The target is a helix-turn-helix protein from Alphaproteobacteria, or possibly one domain of it.

Target sequence: MKTTTGSDDDFETMTPERFRLWRKALGLKQKDAADRLGLKKRMIQYYEKGDRDGRPVEIPKSVRLACFAISSGIDDFNGTGTVVAGAPGQPAPADREPETAGHD

Starting binder sequence: SKKDREDRIMLEIAQGWFRNARSILNASTDAEALALTGGMLSAVSKIHSVLEREGVDDPRNRRVMAQLQRDAAALQARFERAEAAYRAQ

Structure prediction before any mutation:
């Protein structure tokens, strides 16, 4: 067993910096990211700062996984199927025309 | 510099999306696999647009960006062929 000798920072949890850069990588403003994640904009600001009123804020695993789903073009999941971004009623108006190389 | 580090992290994010898109397309061309592949390639394209607009100063980052753009274009072509084949059945 060699898990104790693995690479440093080998898949550490998402940091505030990586969250902000994830959002920027997708061309999302904070409000857009909040809308896509189903969160308030203020929560996005806390995650990007890593702090709320002097107390550490951690990005929940559910949010981290949702960030990846959003990166993949997933708009929602109902337990058996997915809604792909670009379908009618898409939730991210600020970047509605991301170019959509064929996903809907 | 801080900008060079942030550019590198954004490129690493895009490389991850590229690898996942490739892995999914290698495994399946059903409707869901095509939708996921297309979404991840679109995400790679968005980060390329952001980096192009902001400019990438570090020569190593520029080389990585150029290589990623070539690799993503090749995968995009594969994806488009798979999508066309799916529609034809």
């Amino acid at each position: 067993m060699k898990t104790t000798t693995g690479s440093d920072d080998d898949f550490e949890t998402m940091t505030p910096e990586r969250f902000r850069l994830w959002r920027k990588a997708l061309g999302l403003k904070q409000k857009d990211a909040a809308d896509r994640l189903g969160l308030k904009k203020r929560m996005i600001q806390y995650y990007e700062k890593g702090d709320r009123d002097g107390r550490p804020v951690e990005i929940p695993k559910s949010v981290r996984l949702a960030c990846f789903a959003i990166s993949s073009g997933i708009d929602d999941f109902n337990g058996t199927g997915t809604v792909v971004a670009g379908a009618p009623g898409q939730p991210a108006p600020a970047d509605r025309e991301p170019e959509t190389a064929g996903h809907d | 510099s801080k900008k060079d580090r942030e550019d590198r992290i954004m490129l690493e994010i895009a490389q991850g999306w590229f690898r996942n898109a490739r892995s999914i397309l290698n495994a399946s061309t059903d409707a869901e696999a095509l939708a996921l592949t297309g979404g991840m390639l679109s995400a790679v394209s968005k980060i390329h647009s952001v980096l192009e607009r902001e400019g990438v100063d570090d020569p190593r980052n520029r080389r990585v960006m150029a290589q990623l753009q070539r690799d993503a274009a090749a995968l995009q072509a594969r994806f488009e062929r798979a999508e066309a084949a799916y529609r034809a059945q």

All structures and binding changes described here are computational predictions, not observations.

The first mutant combines M10→W in binder helix 1 with I47→M in helix 2, and it scores below the starting design. Both positions stay hydrophobic, one gaining a large ring and the other losing its branch. Neither design can be placed reliably on the target, so no contact explains the drop, and the start remains the incumbent.

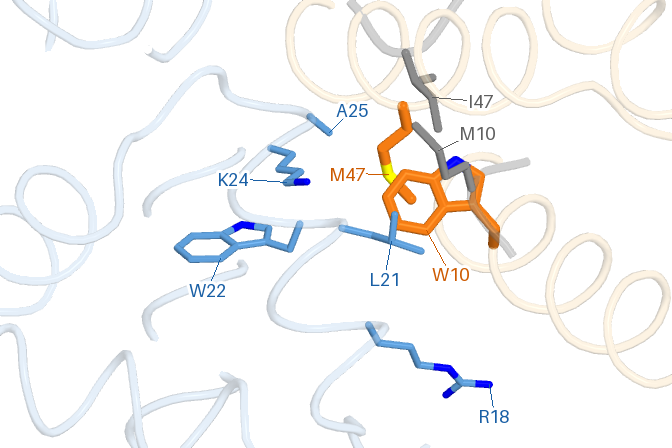
M10→W and I47→M with target R18, L21, W22, K24 and A25, showing old side chains in gray, new ones in orange and target residues in blue. Throughout, dashed lines are the polar contacts of just the one model drawn; the discussion ignores those that don't recur across predictions.

With A35→Q and E54→K, both in helix 2, computed binding is essentially unchanged. Adding an amide and reversing a charge leave the binder without a well-defined position on the target.

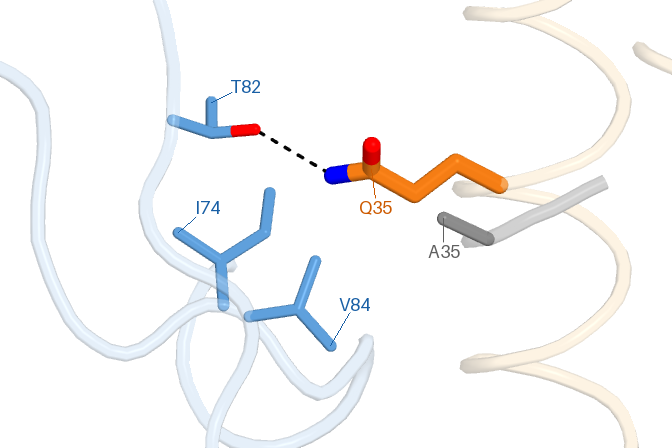
A35→Q, shown with target I74, T82 and V84.

Pairing E6→Q with M10→I in helix 1 sends computed binding down. The helix loses a negative charge and trades a flexible side chain for a β-branched one, but the placement is too uncertain to say which matters.

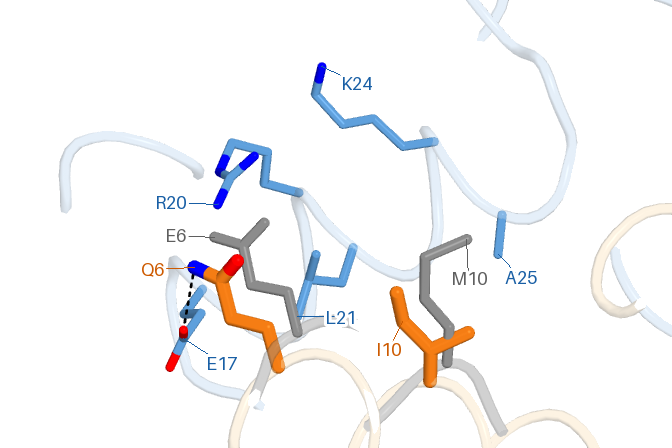
E6→Q and M10→I with target E17, R20, L21, K24 and A25.

A mutant carrying W17→N in helix 1 and R78→E in helix 3 scores about level with the incumbent. Since neither design docks convincingly, this says little about what the tryptophan could contribute to a formed interface.

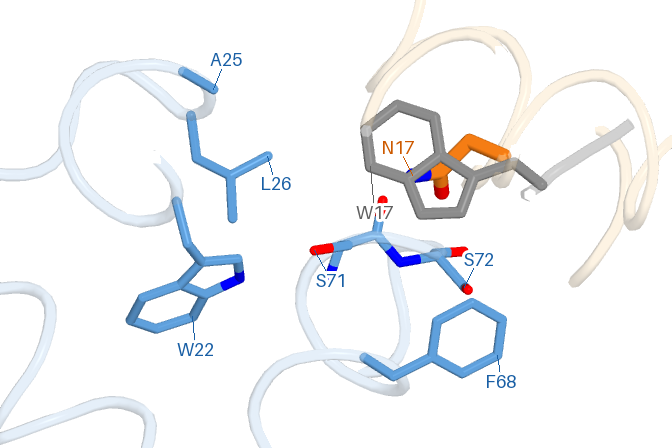
W17→N alongside target W22, A25, L26, F68, S71 and S72.

When helix 2 receives M40→N and S42→R, computed binding hardly moves. The helix becomes more polar and more positive, and its position on the target stays unresolved.

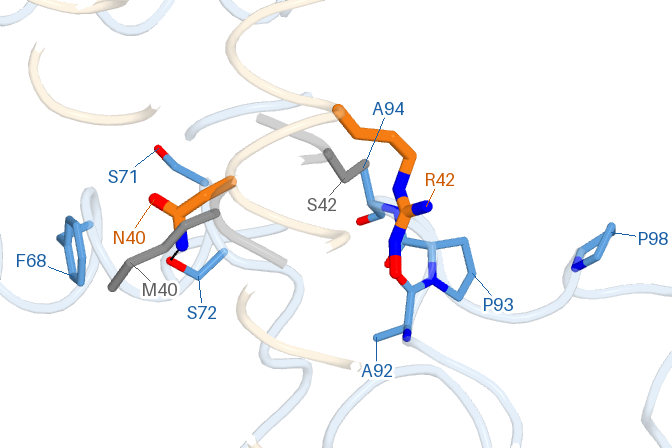
M40→N and S42→R with target residues including F68, S71 and S72.

I9→T in helix 1, together with A35→E and K46→H in helix 2, scores below the incumbent. The binder loses some hydrophobic surface and becomes more negative, though there are no dependable contacts to tie either change to the result.

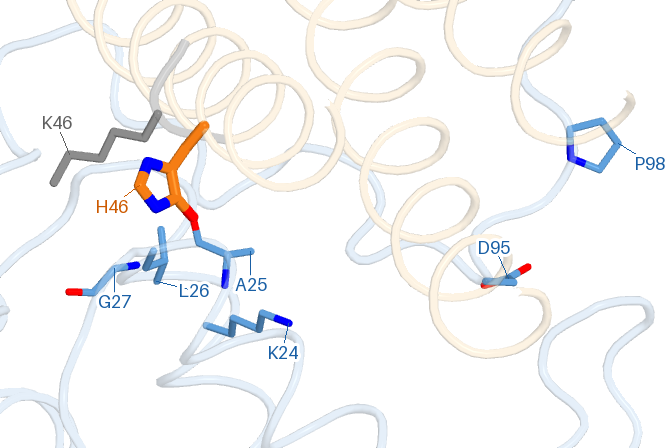
K46→H with target residues including K24, A25, L26 and G27.

A43→L in helix 2 and E83→K in helix 3 leave computed binding about where it was. A larger hydrophobic side chain and a reversed charge do not settle the binder into place, and the starting sequence is still the incumbent.

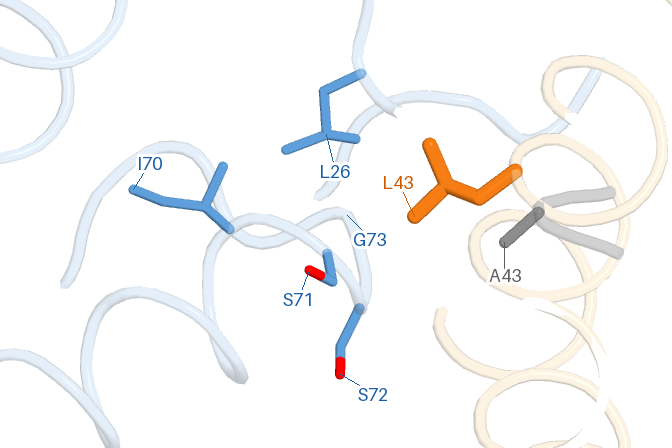
A43→L, shown with target L26, I70, S71, S72 and G73.

With I13→F in helix 1 and M40→F in helix 2, computed binding goes up sharply, and both mutations are carried forward. The binder now takes a well-defined position. Its F13 lies against target R18, L21 and W22, while its F40 rests on target F68, S71 and S72. Each ring thus meets a patch containing an aromatic residue, and a broad, rigid face plausibly fits there better than isoleucine or methionine. Because the mutations arrive together, neither can be given the credit alone.

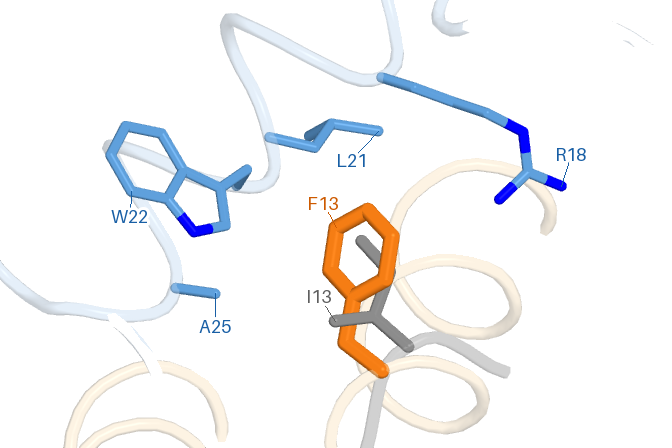
I13→F with target R18, L21, W22 and A25.

The next mutant, R19→K in helix 1 with I47→E in helix 2, scores far above the incumbent and replaces it. Binder R19 only grazes target K2, and K19 makes no lasting contact. E47 leans on target A25 as the isoleucine does, and adds a hydrogen bond between their backbones. That bond does not use the carboxylate, so glutamate may help indirectly, through how the helix sits. Binder K2 also comes near the similarly charged target R20, and overall the contacts explain little of so large a gain.

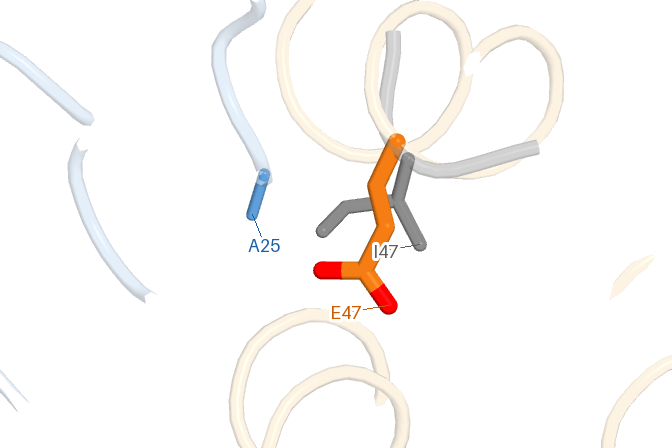
I47→E beside target A25.

Computed binding goes down steeply when F13→V in helix 1 joins A35→L and E54→Q in helix 2, and the binder loses its reliable placement. Valine probably cannot span target R18, L21 and W22 as the ring does. Glutamine lacks the charge for the salt bridge that binder E54 makes with target K24, and leucine adds bulk where alanine just brushes target S72. Any of these could contribute.

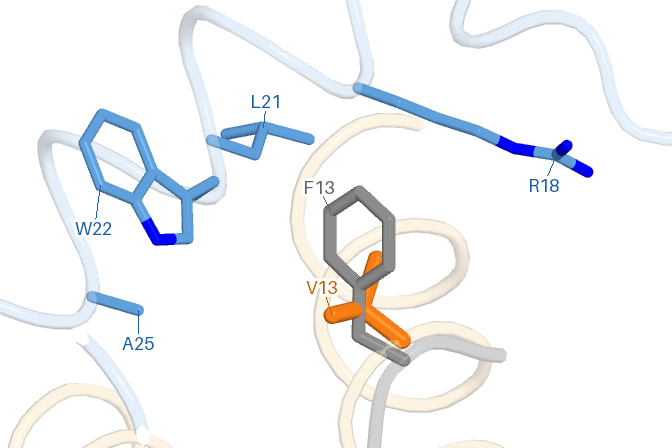
F13→V with target R18, L21, W22 and A25.

The helix 2 mutant L36→F, F40→D and E47→D scores far below the incumbent, and its position on the target becomes uncertain. Aspartate at 40 puts a small, charged group in place of the ring that covers target F68, and burying such a charge is usually costly. The other mutations may also disturb the fit, enlarging the side chain that meets target I74 and shortening the one beside target A25.

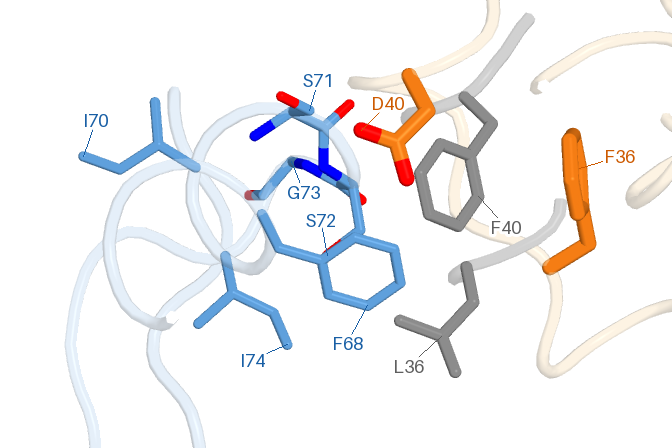
F40→D and L36→F, laid onto the earlier design's pose, with target F68 and I70 through I74.

Introducing E32→T, A43→S and E47→T along helix 2 sends computed binding up, and this mutant becomes the incumbent. Binder A43 barely reaches target L26 and S71, whereas S43 hydrogen-bonds to the backbone of S71. T47 keeps the packing and backbone bond with target A25 and adds a side-chain hydrogen bond to that residue's backbone. Position 32 has no stable contact in either form. Short hydroxyl side chains seem well suited to the target's accessible main chain, although no mutation is isolated here. The gain comes despite binder K46 approaching the positive target R36.

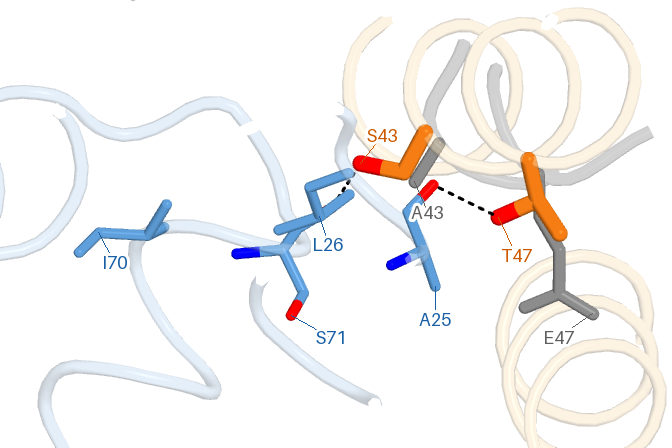
A43→S and E47→T with target A25, L26, I70 and S71.

A74→E and Y86→H together score on a par with the incumbent and are not kept. Both lie in helix 3 and make no persistent contact with the target before or after, which fits the neutral result.

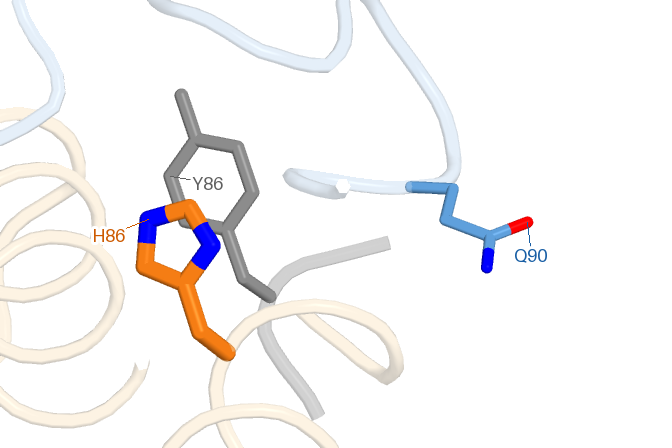
Y86→H, shown with target Q90.

For M10→W in helix 1 with G39→N in helix 2, computed binding goes down by a wide margin. W10 touches the same target residues as methionine: L21, K24 and A25. Where binder G39 only skims target S71, S72 and G73, asparagine presses on S72 and G73 and hydrogen-bonds to the backbones of target S72 and A85. Yet the binder shifts, its K46 leaves target L26, and its T47 loses the backbone-to-backbone bond with target A25. Extra bulk at either position may push the helices out of their fit, at a cost the new bonds do not repay.

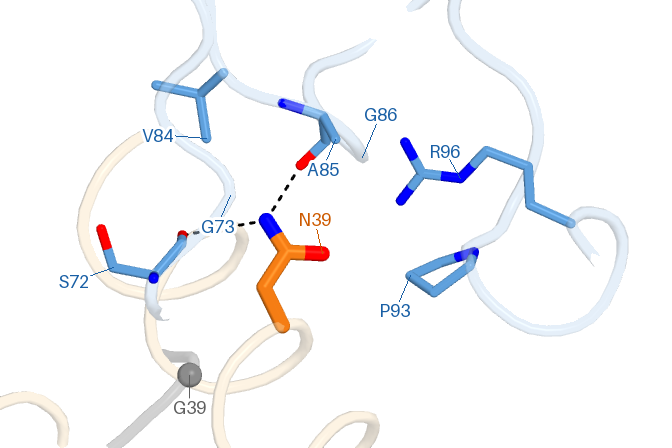
G39→N with target residues including S72, G73, V84 and A85.

W17→N and K19→R, both in helix 1, give a mutant that scores below the incumbent. Binder W17 spans target W22, A25, L26 and S71, linking the patches under binder F13 and F40, while asparagine scarcely reaches S71. F13 also slides from target R18 and L21 toward A25 and L26. With position 19 making no stable contact either way, the missing indole is the likelier cause. The earlier mutant containing W17→N is neutral, perhaps because it has no settled interface to lose.

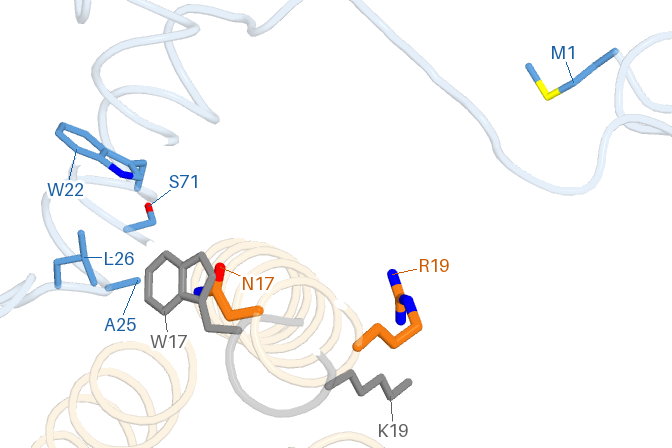
W17→N and K19→R with target M1, W22, A25, L26 and S71.

Computed binding goes down with F13→Q in helix 1 and F40→N in helix 2. Q13 hydrogen-bonds to the backbone of target R18 and still touches W22, but gives up the packing on R18 and L21. N40 bonds to and rests on target S72 while losing F68 and S71, and the binder moves. The amides find polar partners, but these apparently do not replace the surface covered by the rings.

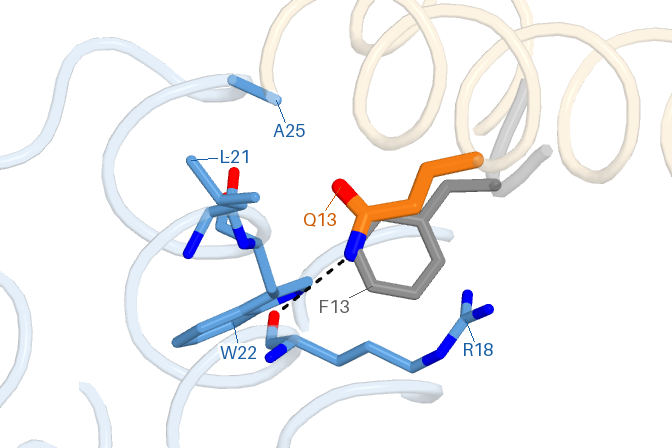
F13→Q alongside target R18, L21, W22 and A25.

Combining W17→I in helix 1 with F40→E and T47→F in helix 2 yields a mutant that scores far below the incumbent. In a displaced binding position, I17 meets target F68 and S71 but no longer W22, A25 or L26. E40 hydrogen-bonds to target S72 and loses F68 and S71. F47 lies against target A25 and L26 without threonine's hydrogen bonds. The loss may reflect both reduced aromatic packing at 17 and 40 and the missing bonds at 47.

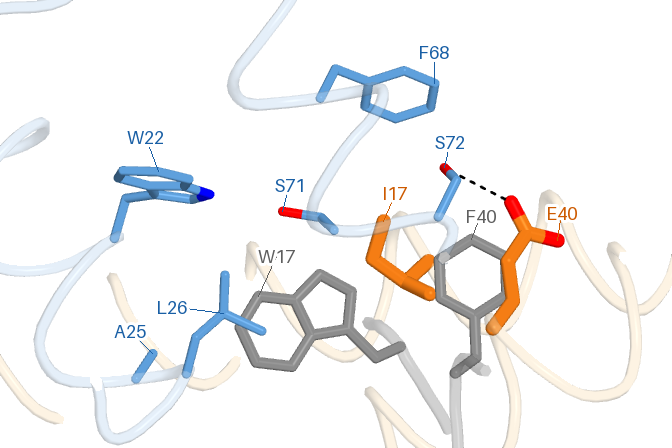
W17→I and F40→E with target W22, A25, L26, F68, S71 and S72.

When F13→Y in helix 1 accompanies G39→T in helix 2, computed binding goes down sharply. Tyrosine keeps target L21 and W22 but exchanges packing on R18 for a hydrogen bond to its backbone. Threonine bears on target S72 and G73, and the binder is displaced. As with asparagine at 39, this suggests little room for a side chain there, although the tyrosine hydroxyl could also be responsible.

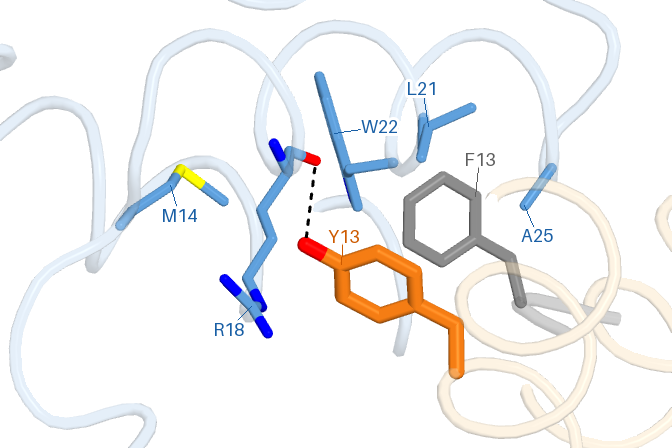
F13→Y with target M14, R18, L21, W22 and A25.

The helix 1 pair I9→Y and F13→Q scores far below the incumbent. Y9 contacts target L21 just as isoleucine does, while Q13 retains only target W22 and the binder changes position. Losing the ring at 13 is again a plausible cause. The drop exceeds that of the other F13→Q mutant, which may reflect the bulk of Y9 or the absence here of glutamine's bond to target R18.

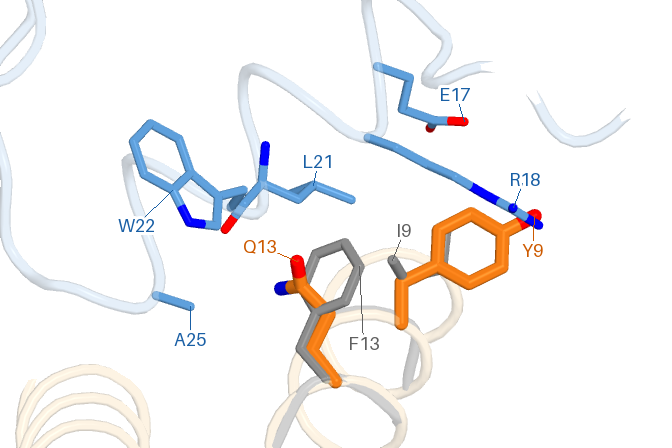
F13→Q and I9→Y, with the old binder laid onto the new pose, beside target E17, R18, L21, W22 and A25.

The best design overall is the incumbent carrying I13→F, R19→K, E32→T, M40→F, A43→S and I47→T, the last by way of glutamate. It scores far above the start and has a confidently predicted interface.

Final binder sequence: SKKDREDRIMLEFAQGWFKNARSILNASTDATALALTGGFLSSVSKTHSVLEREGVDDPRNRRVMAQLQRDAAALQARFERAEAAYRAQ

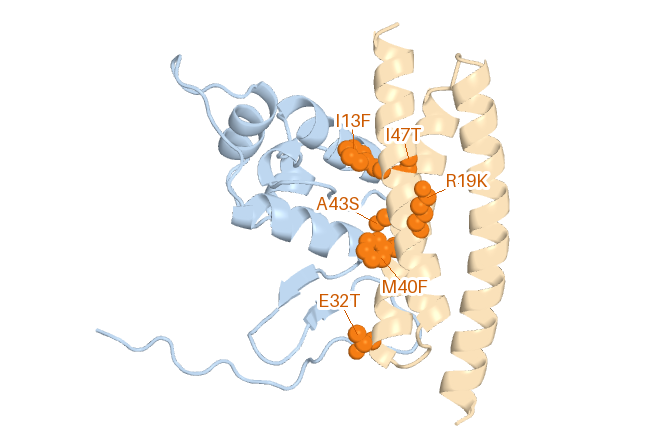
The whole final complex, with the target in pale blue, the binder in pale orange and side chains that differ from the start as orange spheres.

Against this target, the predictions favor an aromatic core on binder helices 1 and 2: F13 against target R18, L21 and W22, F40 against target F68, S71 and S72, and W17 bridging the two patches. Aliphatic side chains surround it, with binder I9 and M10 on target L21, L36 on target I74 and V50 on target K24. Small hydroxyl residues are favored at binder positions 43 and 47, where they reach the backbones of target S71 and A25. At the rim, binder R5, E6 and E54 form salt bridges with target E17, R20 and K24, respectively, though their individual value is untested.

The predictions disfavor smaller or polar replacements for the core rings, even those that gain a hydrogen bond. They also suggest keeping glycine at 39 and methionine at 10, with the caution that every mutation at these positions comes with another. The changes tried in helix 3, away from the interface, make little difference to computed binding.